# A strand-and-helix minibinder against a Corallococcus exo-alpha-sialidase

The target was the exo-alpha-sialidase of Corallococcus sp. CA049B, or possibly one domain of it: MALGLGQYILDCYALNVASERETWFYSYSDFPLVRMRPGQPSTVWSSPVHGARAIAVNDTHVLFGGNYDDKPLLQLYRLDYRGHQRLGPVARVVLTDETGRAWQPSWLKGRGPWLHGAEGTRHFRVHLEELLARAGAT

The starting design was a 76-residue minibinder: RIRLTVTLRPDPDDPDVVLADVVIRMDDGPPTEERYTYRATRDGDRWTAESLDPIPEEMADVDAFTRNFIIFLLEN

Structure prediction before any mutation:
Amino acid sequence: MALGLGQYILDCYALNVASERETWFYSYSDFPLVRMRPGQPSTVWSSPVHGARAIAVNDTHVLFGGNYDDKPLLQLYRLDYRGHQRLGPVARVVLTDETGRAWQPSWLKGRGPWLHGAEGTRHFRVHLEELLARAGAT
Amino acid sequence: RIRLTVTLRPDPDDPDVVLADVVIRMDDGPPTEERYTYRATRDGDRWTAESLDPIPEEMADVDAFTRNFIIFLLEN
């Protein structure tokens, strides 16, 4: 019964609910990316991305949406499960419409492998595996 | 952006039950603050958590995250 202690505070840039039993957060200070699975140890990666507004995830990659300076910038990283659990850069992509204009989303949100966003009344979503396939074809 | 503040309260009559008072602040627009009480229950080596308060549909993802965070705290 030992916990009768006070408070726990979590401040997040972004969270991601991949499923009822797998959630992720991306937090302030040292910018850790954390995966939580009930009944299993959590996994922590050190993130080089600062100020991302949203994350999309699967077992092998994370997609960061935005940063402090560039709202339309998407940054794809590989999850490294060895050593110090670092993120390996894969691609940097700016989402554009059919005219080549960059999307300027007013909000971004991730759920599992999907990154959602909107600019005014225009909505988009990106699946990280589709972005990964495009990066490999380039 | 989200801040979760979780206060854990063991049930004095049941060592397999912990209550969690959760304050959720979101600042994606006008600042909002939501308060929920969760009940965590231990079954063997595993914890589960559920809200004792109704969860609006728009809060479903935050509810799922909060349940997992409470379990994470109890397992660590």

In the starting model, the binder's first strand paired with a target strand through backbone hydrogen bonds to Tyr8, Leu10 and Cys12. The binder's helix covered a mostly nonpolar target surface formed by Leu10, Leu15, Val17, Thr23, Phe25, Met36 and Pro38. Around it lay the target's charged residues Asp11, Glu20, Arg21, Lys109 and Arg111.

All structures here were predicted, and every verdict on binding was computed from their interfaces rather than measured. Each candidate added binder mutations to the reference, meaning the best design up to that point.

## The rim of the interface

The first candidate carried R1I/D61F/E75D. Binder Arg1 had rested against target Tyr13 and Tyr28, Asp61 had touched Val17 and formed salt bridges with Lys109 and Arg111, and Glu75 had hydrogen-bonded to the Gly39 backbone. Predicted affinity decreased. Asp75 kept its bond, but Ile1 lost Tyr28 and Phe61 only grazed Val17. Removing a carboxylate from two basic partners was a plausible cost, although it was not tested alone.

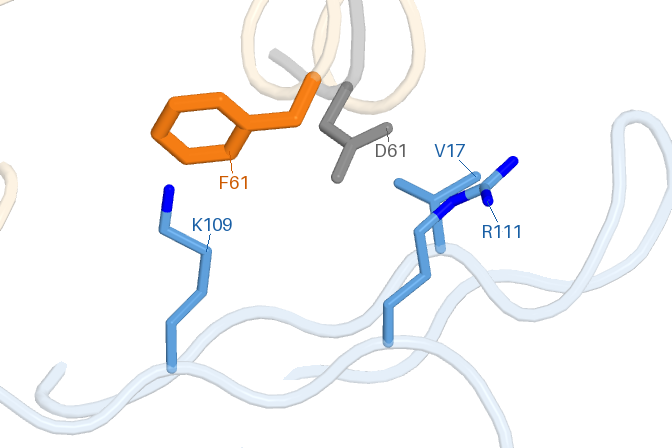
D61F beside target Val17, Lys109 and Arg111, with the old side chain gray, the new one orange and target residues blue. The close-ups each come from a single predicted structure, whose polar contacts are dashed; only those that persist from model to model count as bonds in the text.

I71M/E75Q changed binder Ile71, which lay on target Pro38, and Glu75, the partner of target Gly39. Predicted binding was about the same, so the starting design remained the reference. Met71 stayed on Pro38, while Gln75 gave up Gly39 to touch Pro38 and hydrogen-bond to target Arg21, apparently an even exchange.

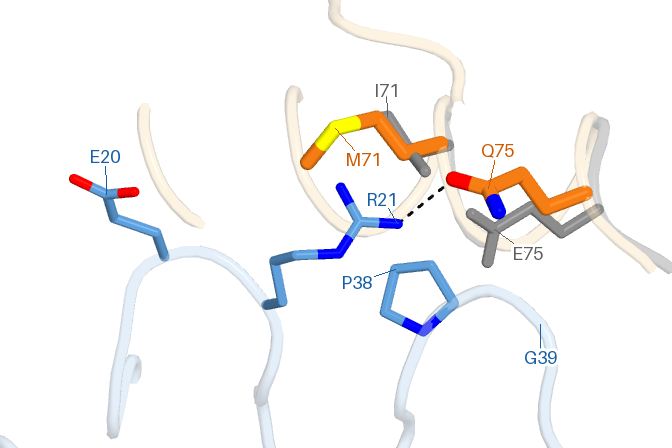
E75Q and I71M near target Glu20, Arg21, Pro38 and Gly39, with the old binder superimposed on the new pose.

In V6I/F72V, binder Val6 had paired with the backbone of target Tyr8, and Phe72 had contacted Met36 and Ser42. Predicted affinity hardly moved. Ile6 preserved the pairing, as expected of another beta-branched residue, and Val72 still reached Met36, which may have mattered more than the lost Ser42 contact.

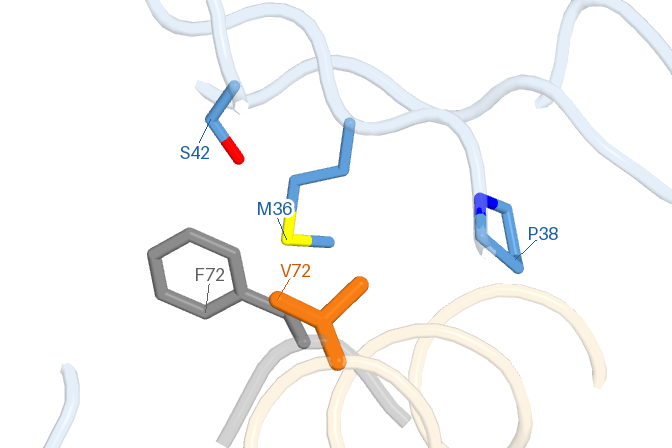
F72V with target Met36, Pro38 and Ser42.

R3E/E75N reversed the charge of binder Arg3, which had lain on target Ile9 and formed a salt bridge with Asp11, and shortened Glu75 beside target Gly39. This candidate was predicted to bind worse. Glu3 put a negative charge near Asp11, and Asn75 made no lasting contact. Repulsion probably contributed, even though binder Arg1 took over the salt bridge.

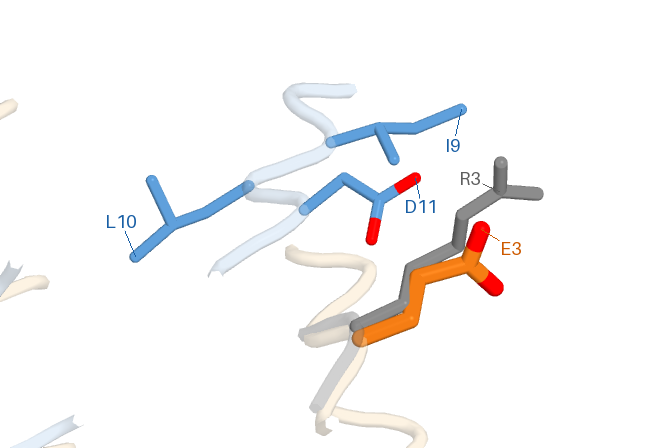
R3E opposite target Ile9, Leu10 and Asp11.

A64Y/F72Y replaced binder Ala64, which sat on target Val17, and Phe72, on target Met36 and Ser42. There was no clear predicted gain or loss. Tyr72 kept the same neighbours, while Tyr64 left Val17 and hydrogen-bonded to target Glu20. Such a bond competes with water, which may explain why it bought so little.

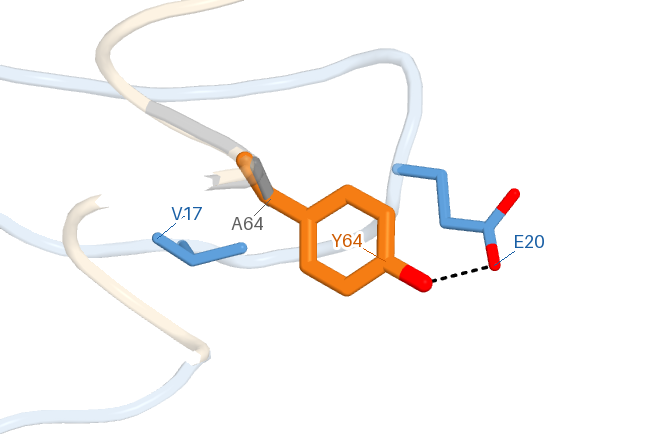
A64Y with target Val17 and Glu20.

## The paired strand and the middle of the helix

L4F/A64G/N68D altered both elements. Binder Leu4 had paired with target Leu10, Ala64 had touched Val17, and Asn68 had bonded to the Glu20 backbone while lying against Thr23 and Pro38. The result was a poorer predicted binder. Phe4 added packing on target Leu10 and Cys12, but Gly64 lost Val17 and Asp68 bonded to Thr23 in place of Glu20. Glycine's low helix propensity and a partly buried carboxylate were both possible causes.

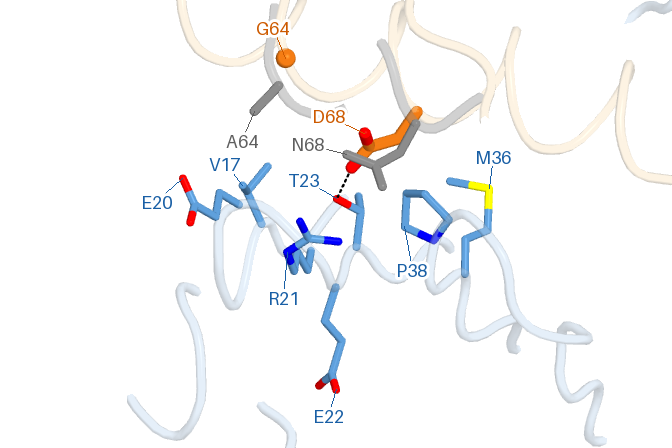
N68D and A64G among target Val17, Glu20, Thr23 and Pro38.

R1Y/I2V/N68D combined the same replacement of Asn68 with changes to binder Arg1, on target Tyr13 and Tyr28, and Ile2, which paired with Cys12 and touched Leu15. These mutations were predicted to impair binding. Tyr1 bonded to target Asp11 but lost Tyr28, Val2 no longer reached Leu15, and Asp68 again bonded to Thr23. The shared aspartate suggested that an acid was unwelcome near target Glu20 and Glu22, though neither candidate isolated it.

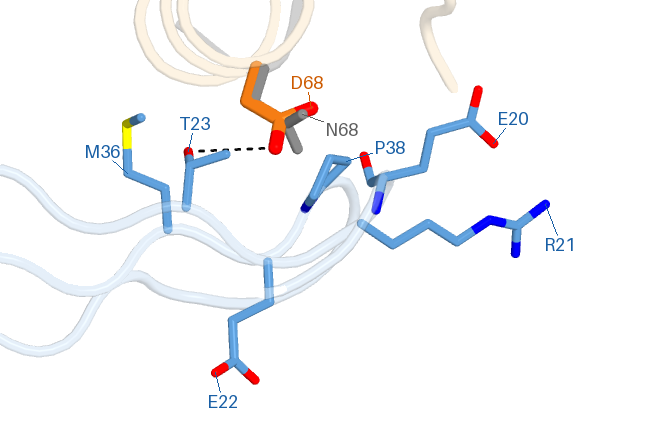
N68D with target Glu20, Arg21, Glu22, Thr23, Met36 and Pro38.

L4T/N68V put beta-branched residues in place of binder Leu4, paired with target Leu10, and Asn68, bonded to target Glu20. Predicted affinity increased, and this candidate became the reference. Thr4 kept the pairing, while Val68 nestled against target Glu20, Arg21, Glu22, Thr23 and Pro38. Binder Phe72 gained target Arg37 and Pro38, whereas binder Phe65 lost Phe25 and Met36, and Glu75 let go of Gly39. The niche around position 68 seemed to prefer compact nonpolar packing despite its charged residues, but Thr4 may have shared the credit.

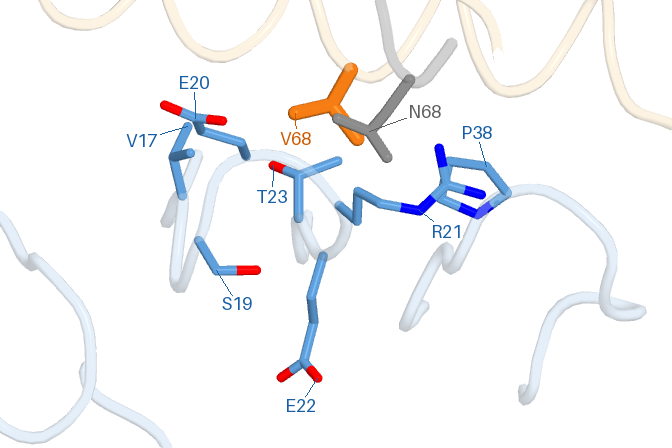
N68V among target Val17, Ser19 through Thr23, and Pro38.

T4L/R9Y restored leucine opposite target Leu10 and replaced binder Arg9, which had no stable partner. The pair gave a predicted loss. Leu4 kept the backbone bond and Tyr9 reached target Leu3 and Gly4. Binder Phe65 regained target Phe25 and Met36, while Val68 lost Glu20 and Arg21. This partial reversal hinted that position 4 influenced how the helix sat.

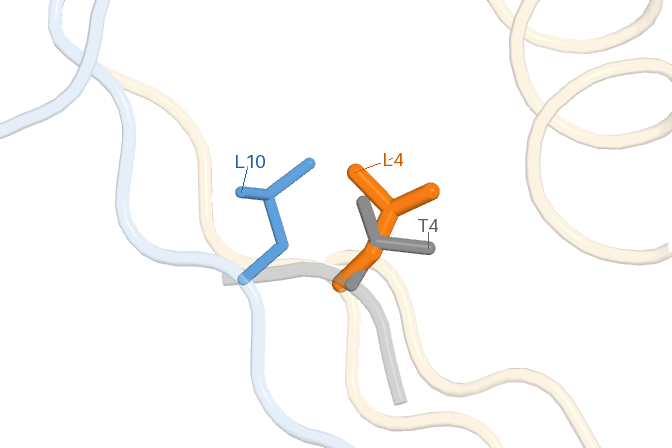
T4L opposite target Leu10.

D61K/V68N changed binder Asp61, salt-bridged to target Lys109 and Arg111, and Val68, seated between the target's Glu20 loop and Pro38. It was predicted to bind far worse. Lys61 bonded to the backbone of target Leu15 and Gly110, and Asn68 to Ser19 and Thr23. These hydrogen bonds apparently could not repay the lost salt bridges and valine packing.

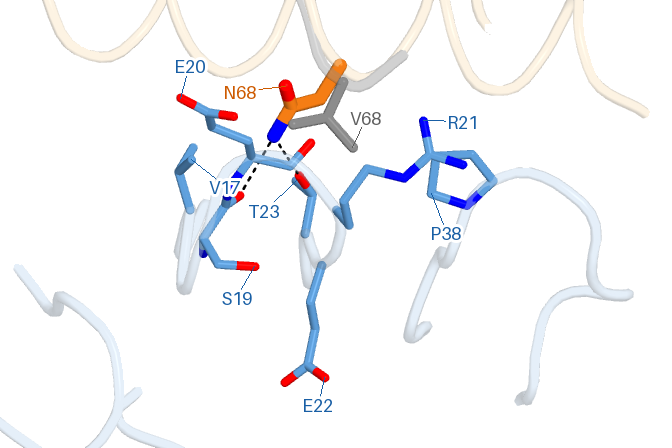
V68N with target Val17, Ser19 through Thr23, and Pro38.

## The nonpolar face and its neighbours

L8M/F69Y replaced binder Leu8, which paired with target Gly6 and leaned on Tyr8, and Phe69, which covered Leu10 and Met36. Predicted affinity was essentially unchanged. Met8 held the backbone bond but traded Tyr8 for target Gly4. Tyr69 kept both partners, suggesting room for a hydroxyl on that ring.

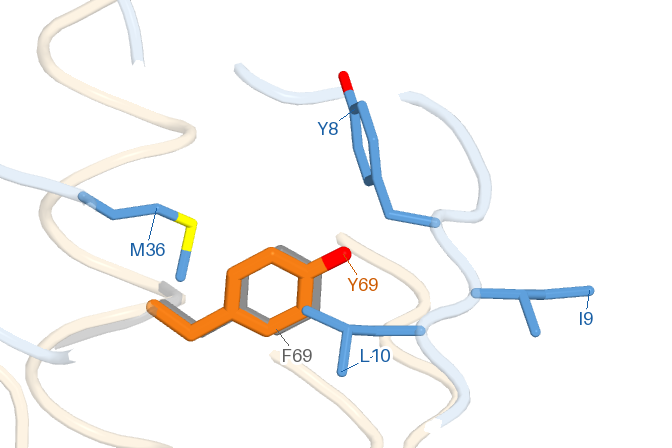
F69Y with target Tyr8, Ile9, Leu10 and Met36.

L8I/A64L revisited binder Leu8, beside target Gly6 and Tyr8, and enlarged Ala64, on target Val17. The candidate was predicted to bind about as well as the reference, which stayed in place. Both new residues kept the old partners, so the extra bulk at 64 seemed to find nothing more to grip.

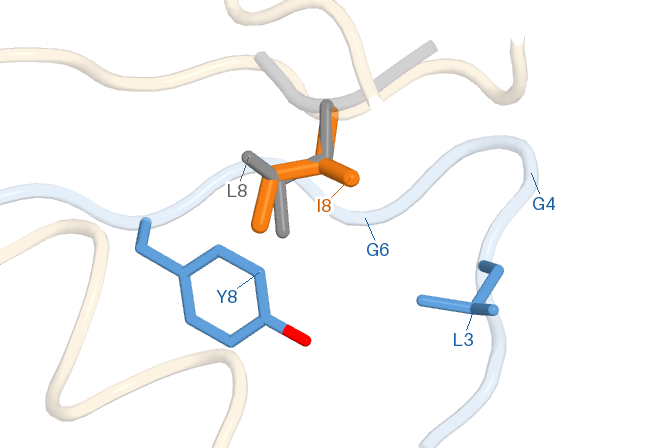
L8I near target Leu3, Gly4, Gly6 and Tyr8.

T7Y/V68R changed binder Thr7, which only brushed target Gly6 and Gln7, and Val68, packed against target Glu20 through Thr23 and Pro38. Predicted affinity decreased sharply. The complex could not be modelled reliably, so no new contacts could be assigned. A long, charged arginine probably did not fit the valine's niche, although Tyr7 could not be excluded as a cause.

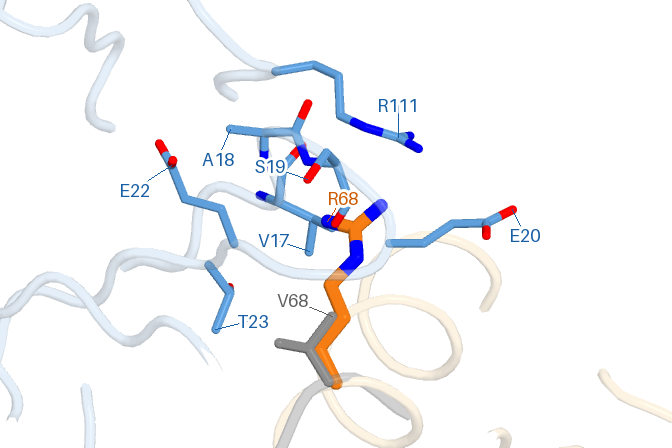
V68R superimposed on the earlier design's pose, near target Val17, Glu20, Glu22, Thr23 and Arg111.

In F65V/N76D, binder Phe65 had covered target Leu10, Leu15 and Thr23, and the terminal Asn76 had bonded to the backbone of Gly39 and Gln40. A large predicted loss followed. Val65 touched only target Leu15 and Val17, and Asp76 had no persistent contact. The binder's strand also lost its Arg3 salt bridge and Leu8 backbone bond, as though removing the ring or the terminal anchor had unsettled the wider interface.

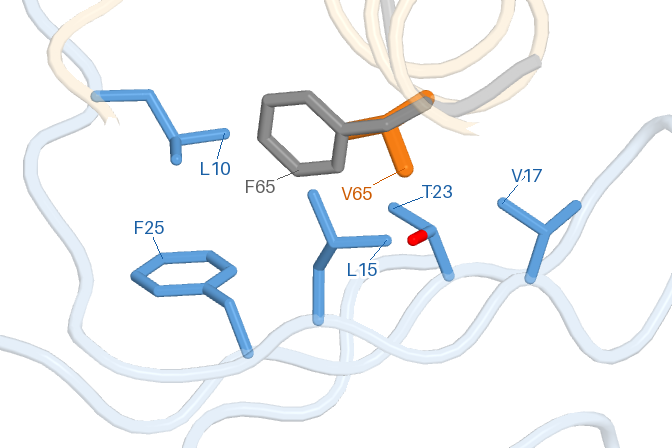
F65V with target Leu10, Leu15, Val17, Thr23 and Phe25.

F69S/E75Y replaced binder Phe69, on target Leu10 and Met36, and Glu75, which in this reference touched Pro38 and formed a salt bridge with Arg21. This was a far poorer predicted binder, with no trustworthy placement on the target. Since tyrosine had been tolerated at 69, stripping the ring from that nonpolar patch was a likely cause, perhaps compounded by removing the acid at 75.

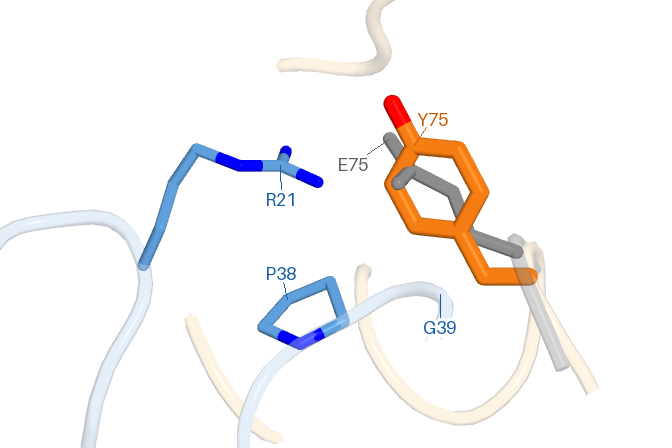
E75Y superimposed on the earlier design's pose, beside target Arg21, Pro38 and Gly39.

F65I/F72E changed two binder rings, Phe65 on target Leu10, Leu15 and Thr23, and Phe72 on target Met36, Arg37 and Pro38. The mutations were predicted to impair binding severely, and the pose was too uncertain to interpret. Isoleucine may have underfilled the space at 65, while glutamate would have brought a charge against Met36, where valine had earlier been tolerated.

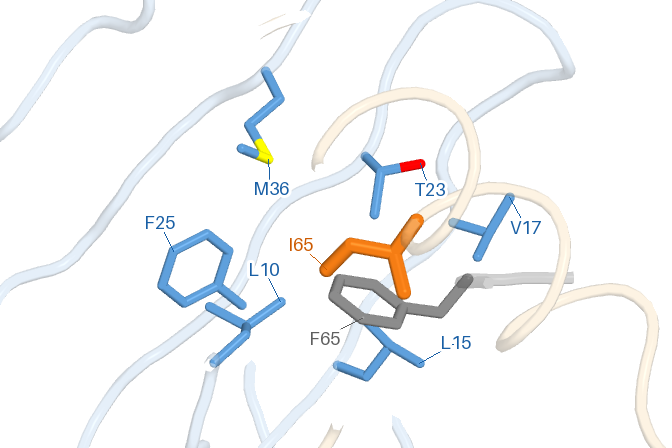
F65I with target Leu10, Leu15, Val17, Thr23, Phe25 and Met36.

## The end of the helix and the strand's side chains

R9Y/I71K/F72Y altered binder Arg9, which lacked a steady partner, Ile71, on target Pro38, and Phe72, on target Met36 through Pro38. It was predicted to bind better and became the reference. Lys71 kept Pro38 and added a hydrogen bond to the backbone of target Glu20. Tyr72 retained the ring's contacts, and Tyr9 just grazed target Leu5. Lysine can pack with its aliphatic stem while bonding through its tip, an attractive explanation, though the three mutations were not separated.

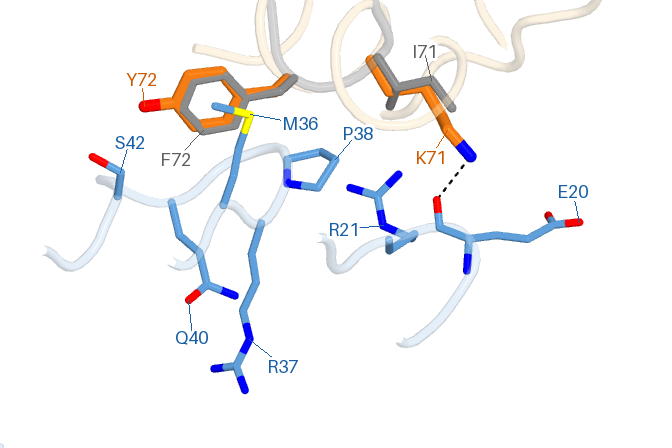
F72Y and I71K with target Glu20, Arg21, Met36, Arg37 and Pro38.

R1V/T5K/N76H changed binder Arg1, on target Tyr13 and Tyr28, Thr5, on Gln7 and Ile9, and Asn76, bonded to Gly39 and Gln40. Predicted affinity decreased. Val1 and Lys5 kept their neighbours, but His76 made no stable contact, which pointed to the lost terminal hydrogen bonds as a likely cost.

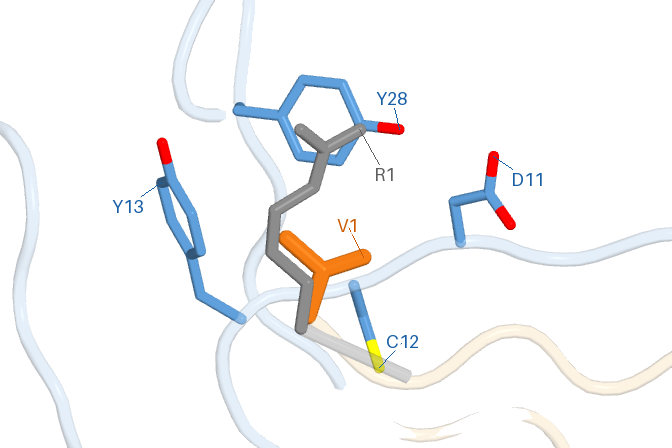
R1V near target Asp11, Cys12, Tyr13 and Tyr28.

T4F/L8V replaced binder Thr4, paired with target Leu10, and Leu8, paired with Gly6 and resting on Tyr8. Predicted binding stayed about level, and the reference was kept. Both backbone bonds survived, Phe4 packed against target Leu10, Cys12 and Leu15, and Val8 added Leu5. Binder Arg1 and Thr5 lost target Tyr13 and Ile9, respectively, possibly offsetting the extra packing.

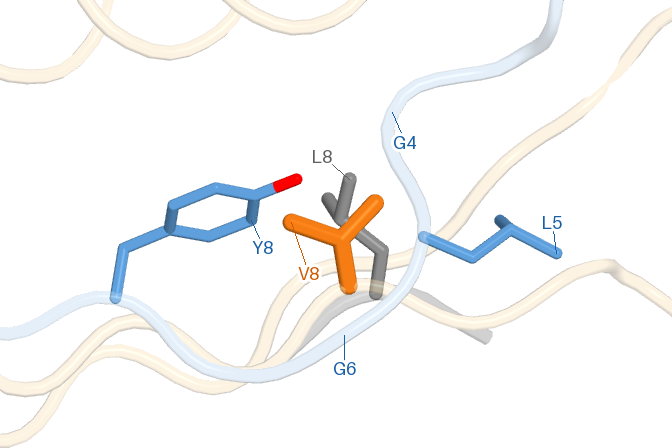
L8V with target Gly4, Leu5, Gly6 and Tyr8.

## The whole interface

The best design carried L4T/R9Y/N68V/I71K/F72Y and was predicted to bind far better than the start, with a confidently modelled interface. Its sequence was: RIRTTVTLYPDPDDPDVVLADVVIRMDDGPPTEERYTYRATRDGDRWTAESLDPIPEEMADVDAFTRVFIKYLLEN

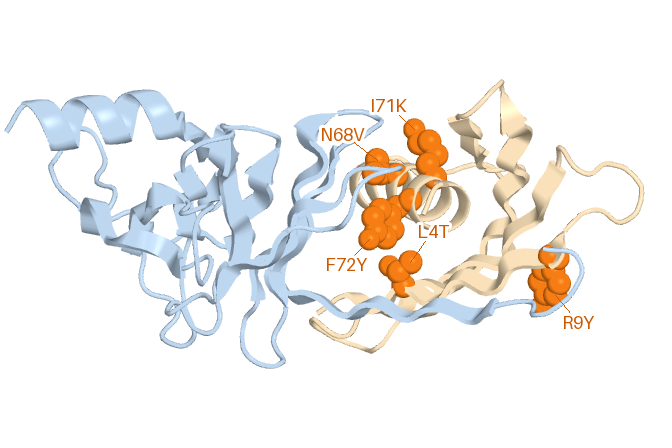
The final complex, with the target pale blue, the binder pale orange and side chains that differ from the start as orange spheres.

The predictions favored a binder strand whose residues 2, 4, 6 and 8 paired with the backbone of target Cys12, Leu10, Tyr8 and Gly6. Positions 6 and 8 accepted other aliphatic side chains. Position 4 did well with threonine and tolerated phenylalanine, while a return to leucine accompanied a predicted loss.

On the binder's helix, they favored phenylalanine at 65 and an aromatic ring at 69 over target Leu10, Leu15 and Met36, a compact valine at 68, and an uncharged packing residue such as tyrosine at 72. At the rim, they favored complementary polar groups: Arg3 for target Asp11, Asp61 for target Lys109 and Arg111, and Lys71 and Asn76 for the backbone of the target's loops.

The changes to avoid, inferred from candidates with several mutations each, were like charges facing those rim partners, smaller side chains at 65 or 69, a charge at 68 and an acid at 72. Extra bulk or new hydrogen bonds did not reliably raise predicted affinity, least of all when they displaced existing packing or salt bridges.